Mutating a nanobody against a YafQ family toxin

The target is a type II toxin-antitoxin system YafQ family toxin from Bacteroidales.

Target sequence: MKEIRKTSQFKKDYKRFKNDKEFIATLMGIVKLLAEGNQIPEEYNPHPLKGNWKNFMECHVENDTLLIWFDKENDRIELVRLGSHSELFGKGRKR

Starting nanobody, numbered sequentially along the chain: EVQLVESGGGVVQPGGSLRLSCVASRIPVSDRSMAWYRQTPGNQRDWLATIGLGDVTAYADSVKGRFTVSRDNAKNTVYLQMNSLRPEDTALYYCRDSLDDYWGQGTLVTVSS

Predicted complex (target, then binder):
Amino acid sequence: MKEIRKTSQFKKDYKRFKNDKEFIATLMGIVKLLAEGNQIPEEYNPHPLKGNWKNFMECHVENDTLLIWFDKENDRIELVRLGSHSELFGKGRKR
Amino acid sequence: EVQLVESGGGVVQPGGSLRLSCVASRIPVSDRSMAWYRQTPGNQRDWLATIGLGDVTAYADSVKGRFTVSRDNAKNTVYLQMNSLRPEDTALYYCRDSLDDYWGQGTLVTVSS
Repeated sequence: MKEIRKTSQFKKDYKRFKNDKEFIATLMGIVKLLAEGNQIPEEYNPHPLKGNWKNFMECHVENDTLLIWFDKENDRIELVRLGSHSELFGKGRKR
Repeated sequence: EVQLVESGGGVVQPGGSLRLSCVASRIPVSDRSMAWYRQTPGNQRDWLATIGLGDVTAYADSVKGRFTVSRDNAKNTVYLQMNSLRPEDTALYYCRDSLDDYWGQGTLVTVSS
């Protein structure tokens, strides 16, 4: 099983979902597949990001909410962001 | 087109049990996070249980210990086993595909003495 790490920003993103037990169950299912090294089903659209996010992976969790992670060497997964497309990529400026 | 069809509802006495079924078309239930909700007239739908990828499950506090969600991938069906039913469990019960927000038509459960 791969080790799961969480960035500070992921922990902040996660807080607003923590009471949504349905969402959390869906999220934990995806994270379990990542930890096992199993494929996420294609309907969740797992794919690498481009541009400023090169080397990061993304998939849908539900509706317009996305999970972004980094697949590190040595069997490690780093969960980076959790939120809507506009929250993560925005109409605003890149940071 | 994706279609979810619930069944198994009916009239049952308090303390009784029912098993609801949700048969899916055009999506494999094994590849989705699937949920059960219920609704009473004039109220929003209440989440009850989810079975997600990797068979991760979660339950609302109101049903934890009494309801069990499961699935049979060969039959492309999700189940809700409801035990120790109470009059407040009377509702229209829905199955949901959480990824694409597909819903079934619902199946009615009435718990009455």

Nothing here is measured experimentally; all structures and binding effects are computational predictions.

Trial 1. In the starting nanobody, CDR1's D31 touches target P41 near the like-charged E43, CDR2's A58 grazes target K21 and A25, and CDR3's L99 rests on target E43 and Y44. Do D31N, A58P and L99M weaken or strengthen the predicted grip?

Prediction: They weaken it greatly. N31 hydrogen-bonds to E43, P58 meets A25 and M99 keeps leucine's partners, but binder D61 loses its salt bridge to target K21. That loss may contribute, though no single mutation can be blamed.

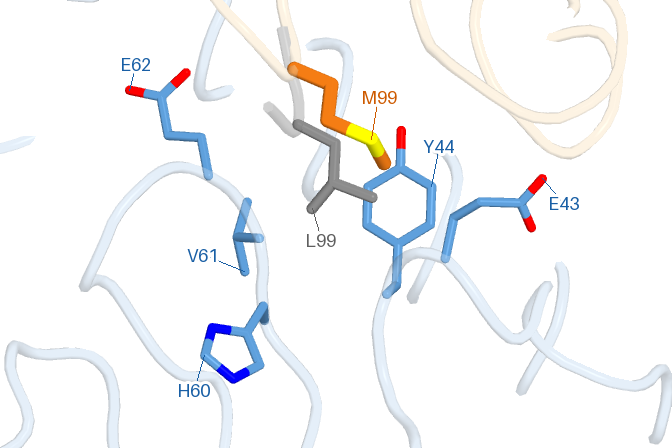
L99M near target E43 and Y44, with the old side chain gray, the new one orange and target residues blue. The close-ups each come from a single predicted structure, whose polar contacts are dashed; the description keeps to bonds found in a majority of the models.

Trial 2. Binder R32 leans on target E43, while S33 hydrogen-bonds to target T26 and, through a backbone bond, Y44. Does the R32V, S33N variant enhance modelled binding?

Prediction: No, it reduces binding sharply, and no reliable complex emerges. Asparagine may be too large for the space beside T26.

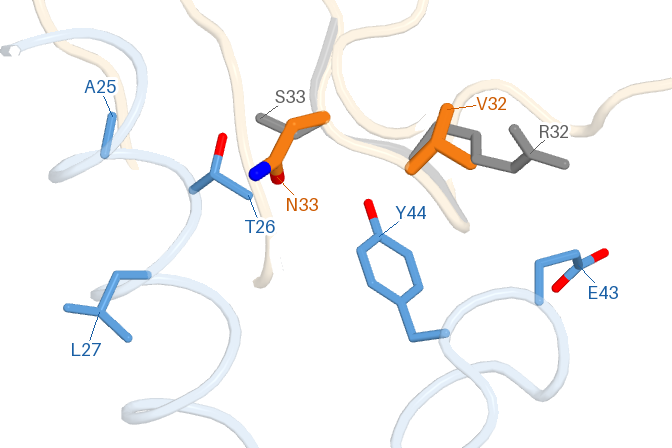
S33N and R32V, placed on the earlier pose, near target T26, E43 and Y44.

Trial 3. Binder D31 touches target P41; in CDR2, T50 touches target A25 and G54 makes a backbone hydrogen bond with target K32. How do D31M, T50V and G54W affect predicted recognition?

Prediction: Recognition suffers. M31 keeps P41, V50 shifts to target E22, and W54 covers target K32, L33 and E36 without the backbone bond. The extra surface may not repay that loss.

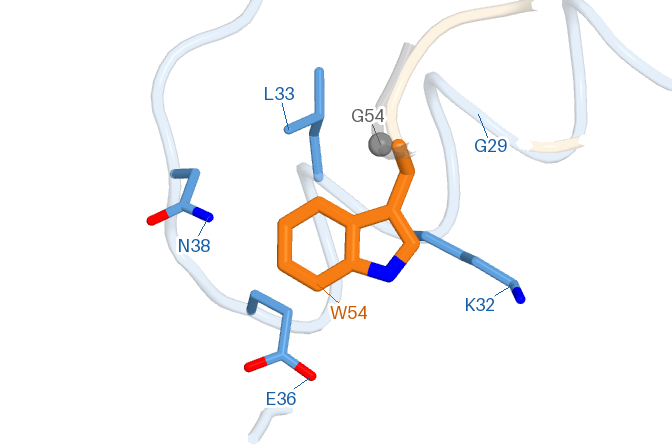
G54W beside target K32, L33 and E36.

Trial 4. Binder G54 bonds to target K32, and CDR3's S98 hydrogen-bonds to target E22. Is the G54L, S98E variant expected to keep, gain or lose binding?

Prediction: Likely to lose a great deal, with no dependable pose. A glutamate facing the acidic target residues E22 and E62 would plausibly be repelled.

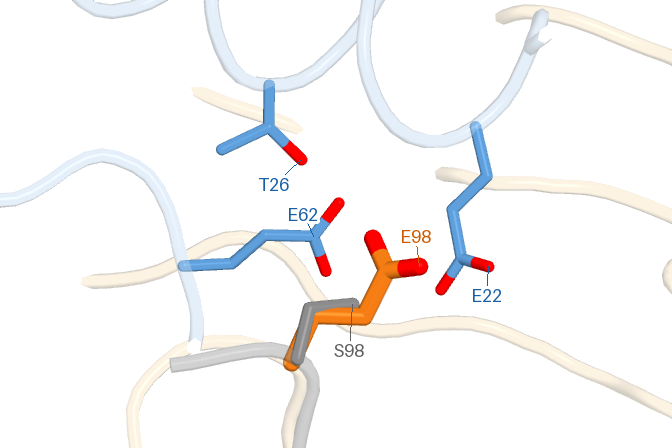
S98E, placed on the earlier pose, near target E22 and E62.

Trial 5. Binder A35 in CDR1 sits against target E22, and A58 brushes target K21 and A25. Do A35K and A58K weaken or strengthen the computed grip?

Prediction: They weaken it severely, leaving the pose uncertain. Lysine may not fit where alanine does, and K58 would approach the like-charged K21.

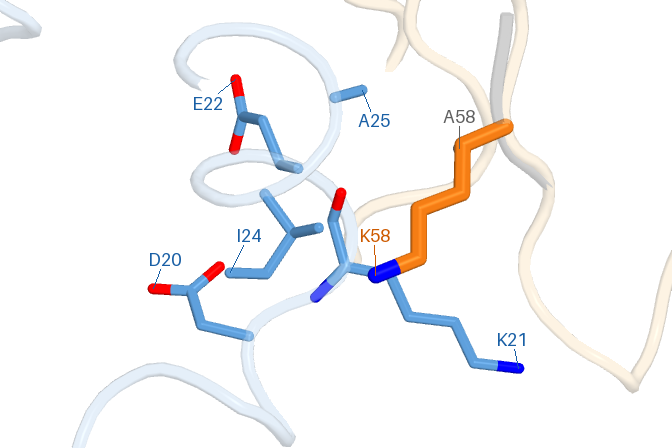
A58K, placed on the earlier pose, near target K21 and A25.

Trial 6. Binder D31 contacts target P41, while CDR2's L53 nestles among target G29, L33, P41 and Y44. Does the D31G, L53F variant enhance predicted binding?

Prediction: No, binding falls steeply, with no trustworthy placement. An aromatic ring may overfill this hydrophobic hollow, although glycine could also loosen CDR1.

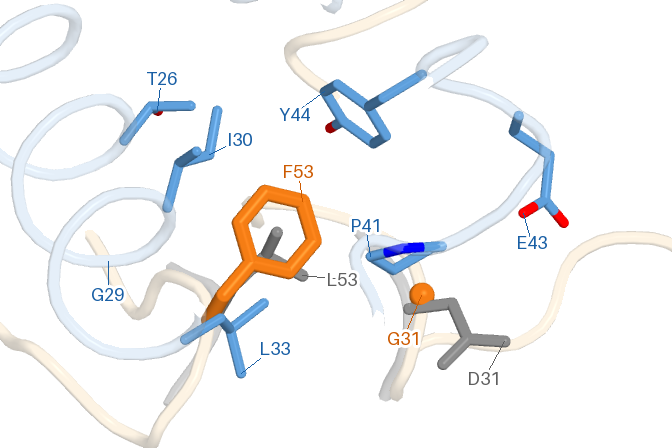
L53F and D31G near target G29, L33, P41 and Y44.

Trial 7. Binder T50 lies on target A25, and L53 fills the hollow by target L33 and Y44. What do T50H and L53Y do to modelled recognition?

Prediction: Recognition suffers badly, and no convincing complex forms. Both side chains grow, so crowding against the target's helix is a likely cause.

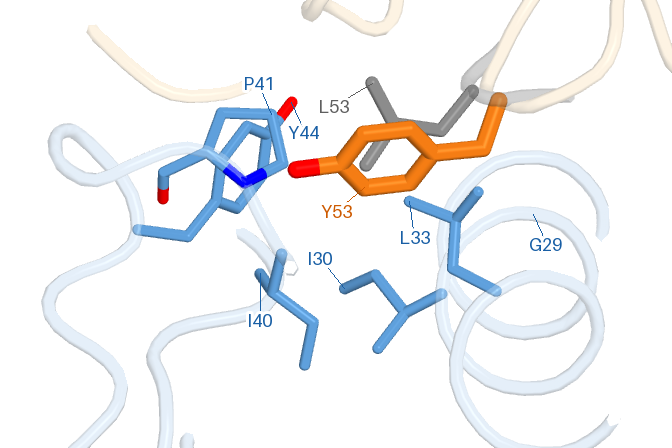
L53Y, placed on the earlier pose, among target G29, L33, P41 and Y44.

Trial 8. Binder V56 in CDR2 covers target A25, M28 and G29, S98 bonds to target E22, and L99 contacts target E43 and Y44. Is the V56I, S98R, L99R variant expected to keep, gain or lose binding?

Prediction: Likely to lose binding. R98 forms salt bridges with target D20, E22 and E62, R99 adds hydrogen bonds to target N63 and the E43 backbone, and I56 trades G29 for target K32. These seemingly favorable contacts do not explain the decline.

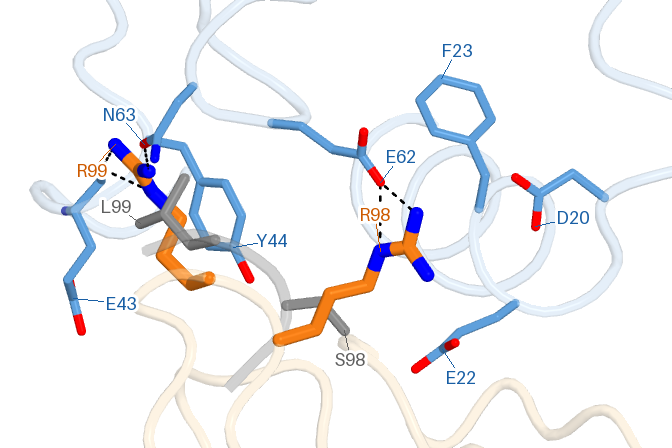
L99R and S98R near target D20, E22, E43, Y44 and E62.

Trial 9. Binder L53 and L99 both touch target Y44, with L53 also reaching target G29, L33 and P41. Do L53V and L99F weaken or strengthen the predicted grip?

Prediction: They weaken it drastically, and the pose becomes unreliable. Valine may underfill the hollow, or phenylalanine may crowd Y44.

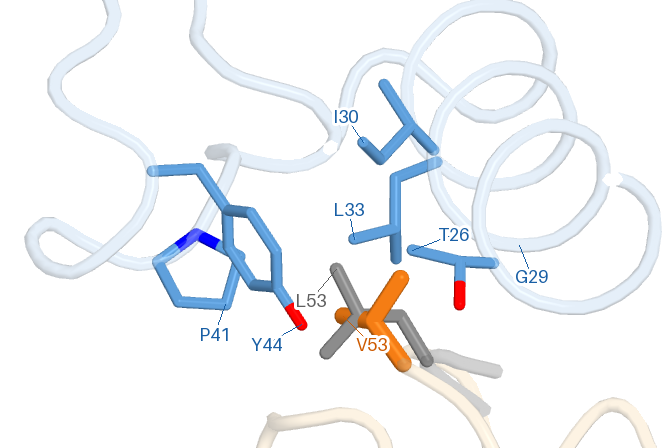
L53V among target G29, L33, P41 and Y44.

Trial 10. Binder S33 bonds to target T26 and Y44, and V56 lies across target A25, M28 and G29. Does the S33A, V56L variant enhance computed binding?

Prediction: No, it reduces binding greatly, with no credible pose. Alanine lacks serine's hydroxyl and leucine may fit the helix poorly, but this trial cannot separate the two.

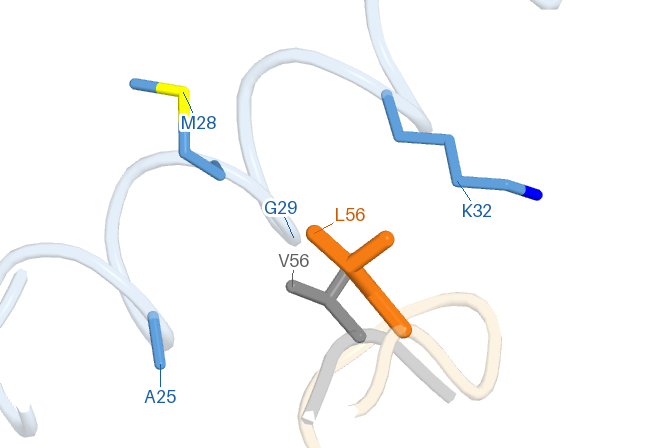
V56L beside target A25, M28 and G29.

Trial 11. Binder D31 rests on target P41 near the like-charged E43, and G54 offers target K32 only a backbone bond. How do D31R and G54A affect predicted recognition?

Prediction: Recognition improves, and this variant replaces the starting design as the running best. R31 keeps P41 and forms a salt bridge with E43. A54 retains the backbone bond while its methyl group meets target K32 and L33. Both relieved repulsion and snugger packing may help.

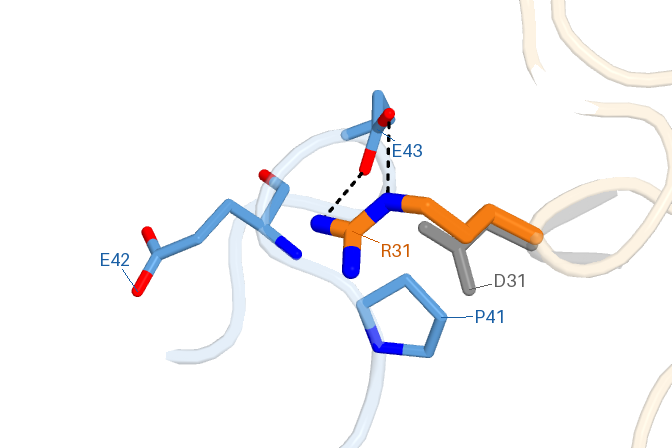
D31R beside target P41 and E43.

Trial 12. In CDR1, binder P28 skims target E43 and R32 presses on it, while CDR3's R96 forms a salt bridge with target E22. Is the P28L, R32K, R96P variant expected to keep, gain or lose binding?

Prediction: Likely to lose binding. K32 of the binder still touches E43, but L28 and P96 make no lasting contact, and binder S98 also releases E22. Weaker pairing with E22 is a plausible cause.

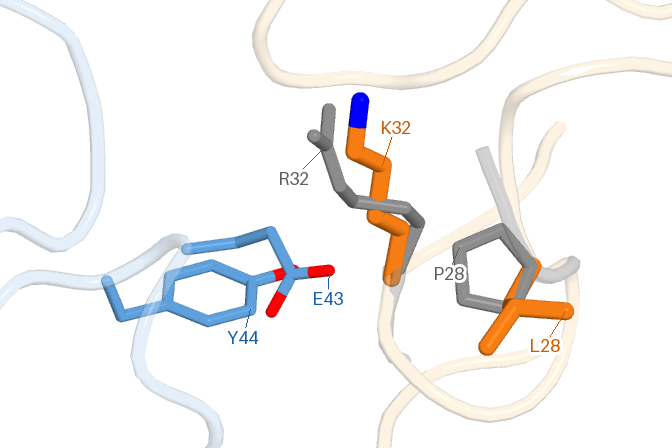
R32K and P28L near target E43 and Y44.

Trial 13. Binder S33 bonds to target T26 and Y44, CDR2's G52 has no stable contact, and S98 bonds to target E22. Do S33A, G52A and S98K weaken or strengthen the modelled grip?

Prediction: They strengthen it, and all three join the running best. A33 keeps only the backbone bond to Y44, A52 brushes target A25 and T26, and K98 forms salt bridges with target E22 and E62. Lysine plausibly suits this acidic patch, although arginine made similar bridges in a losing combination. S33A's presence here makes V56L the likelier problem in trial 10.

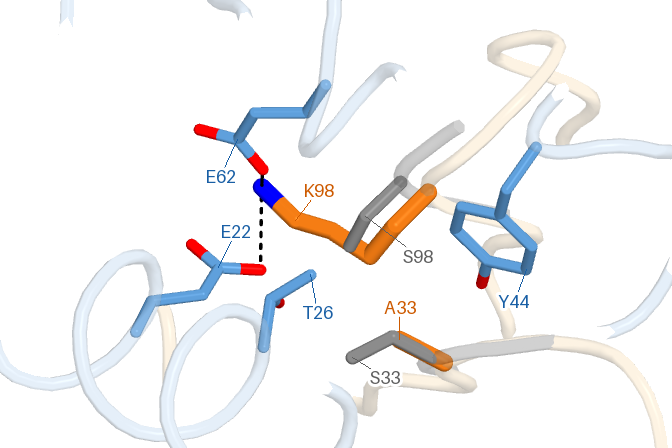
S98K and S33A near target E22, T26, Y44 and E62.

Trial 14. Binder A52 lightly touches target A25 and T26, V56 covers target A25, M28 and G29, and CDR2's Y59 grazes target K21. Does the A52K, V56T, Y59W variant enhance predicted binding?

Prediction: No, binding drops sharply, with no settled pose. Lysine may crowd the helix, and threonine brings a hydroxyl to a nonpolar patch.

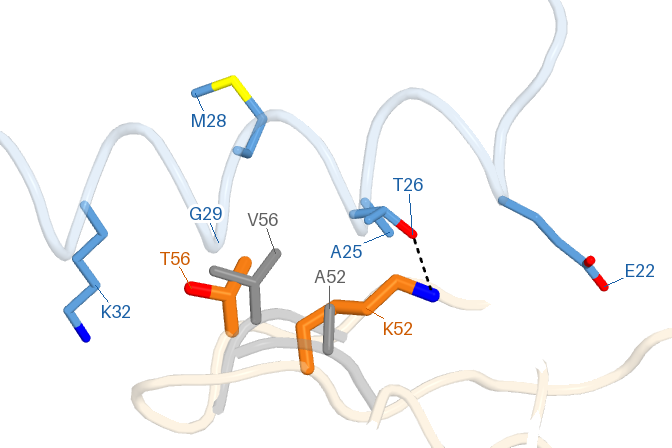
V56T and A52K near target A25, T26, M28 and G29.

Trial 15. Binder L53 contacts target G29, L33, P41 and Y44, V56 contacts target A25, M28 and G29, and L99 contacts target E43 and Y44. What do L53I, V56I and L99G do to computed recognition?

Prediction: Recognition suffers greatly. I53 exchanges P41 for target I30, I56 leaves G29, G99 loses its partners, and binder A33 no longer bonds to Y44. Reduced support around Y44 may be responsible.

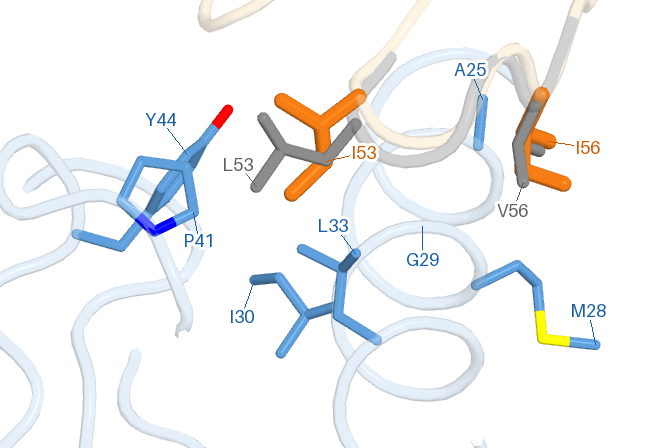
L53I and V56I near target M28, G29, I30, L33 and Y44.

Trial 16. Binder R31 lies on target P41 and pairs with target E43, whereas CDR2's D55 and CDR3's D101 make no persistent contact. Is the R31L, D55G, D101G variant expected to keep, gain or lose binding?

Prediction: Likely to keep it, so the running best stands. L31 still touches P41 and E43, and neither glycine engages the target. The salt bridge may be dispensable, unless the other mutations compensate.

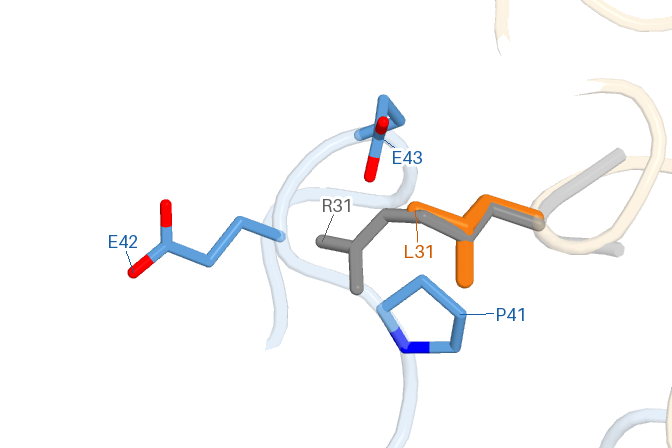
R31L beside target P41 and E43.

Trial 17. Binder P28 just reaches target E43, and A54 touches target K32 and L33, with a backbone bond to K32. Do P28V and A54E weaken or strengthen the predicted grip?

Prediction: Neither, the grip is essentially unchanged, and the mutations are not kept. V28 makes no regular contact. E54 still touches K32 and L33 but loses the bond and nears the like-charged target E36. New contacts from binder W47 and T50 to target E22 may offset this.

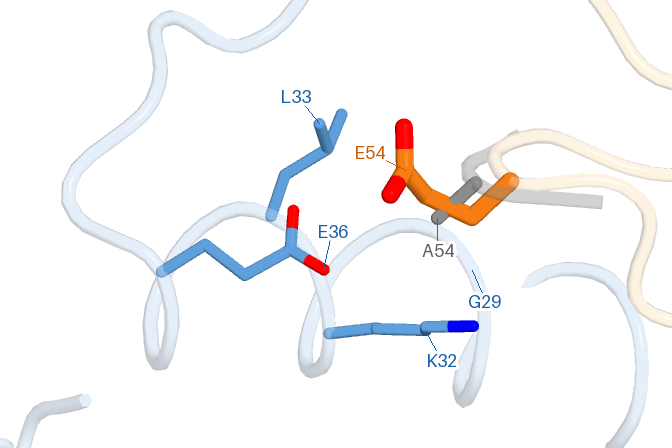
A54E beside target K32, L33 and E36.

Trial 18. Binder R31 engages target P41 and E43, R32 grazes target E43 and Y44, and A52 grazes target A25 and T26. Does the R31Y, R32F, A52R variant enhance modelled binding?

Prediction: No, it reduces binding severely, leaving the placement in doubt. CDR1 loses positive charge near E43, and arginine at 52, like lysine earlier, may be too bulky.

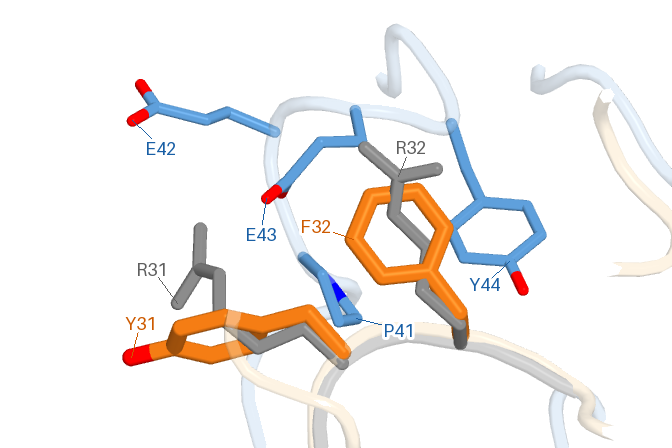
R31Y and R32F, placed on the earlier pose, near target P41, E43 and Y44.

Trial 19. Binder P28 lightly brushes target E43, and D101 has no lasting target contact. How do P28K and D101G affect predicted recognition?

Prediction: Recognition improves, and both enter the running best. Neither new residue holds a steady contact, though binder R32 settles on target Y44 and T50 returns to target A25. Direct contacts do not explain the gain; altered loop shape or a more positive charge facing an acidic surface might.

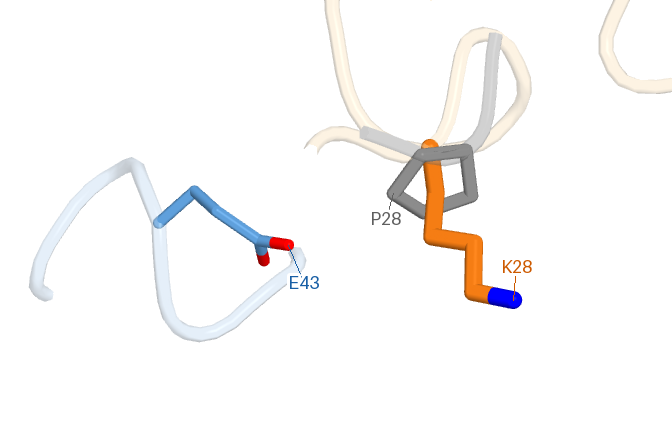
P28K near target E43.

The best design overall carries P28K, D31R, S33A, G52A, G54A, S98K and D101G. It is predicted to bind far better than the start, with a confidently modelled interface.

Final sequence: EVQLVESGGGVVQPGGSLRLSCVASRIKVSRRAMAWYRQTPGNQRDWLATIALADVTAYADSVKGRFTVSRDNAKNTVYLQMNSLRPEDTALYYCRDKLDGYWGQGTLVTVSS

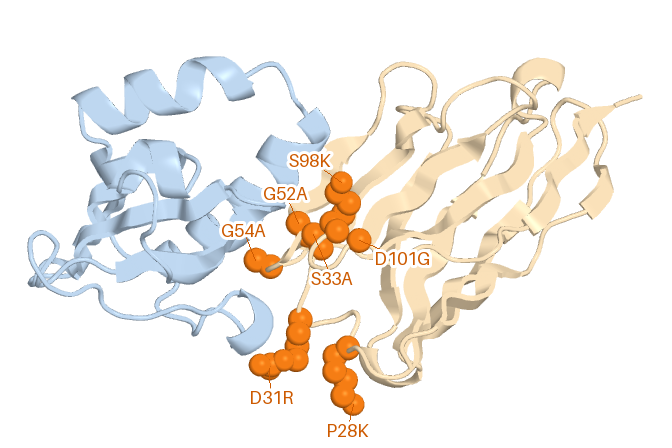
The final complex, with the target pale blue, the binder pale orange and side chains that differ from the start as orange spheres.

The predictions favor a close nonpolar fit along the target's helix from A25 to L33, flanked by positive charge, though every inference rests on combined mutations. Binder L53 fills the hollow formed by target G29, L33, P41 and Y44, V56 covers target A25 and M28, and L99 rests on target E43 and Y44. Every variant replacing one of these three fares worse. Alanine suits binder positions 33, 52 and 54, preserving backbone bonds from 33 to target Y44 and from 54 to target K32.

Around this core, the models favor lysine at binder 98 facing target E22 and E62, and arginine, or perhaps leucine, at 31 by target P41 and E43. Framework residues also take part: Y37 hydrogen-bonds to target E22, W47 lies on target K21 and E22, and D61 pairs with K21. The predictions argue against an acid at 98, proline at 96, long side chains at 52 and large hydrophobic ones at 54, and against assuming that more salt bridges mean tighter binding.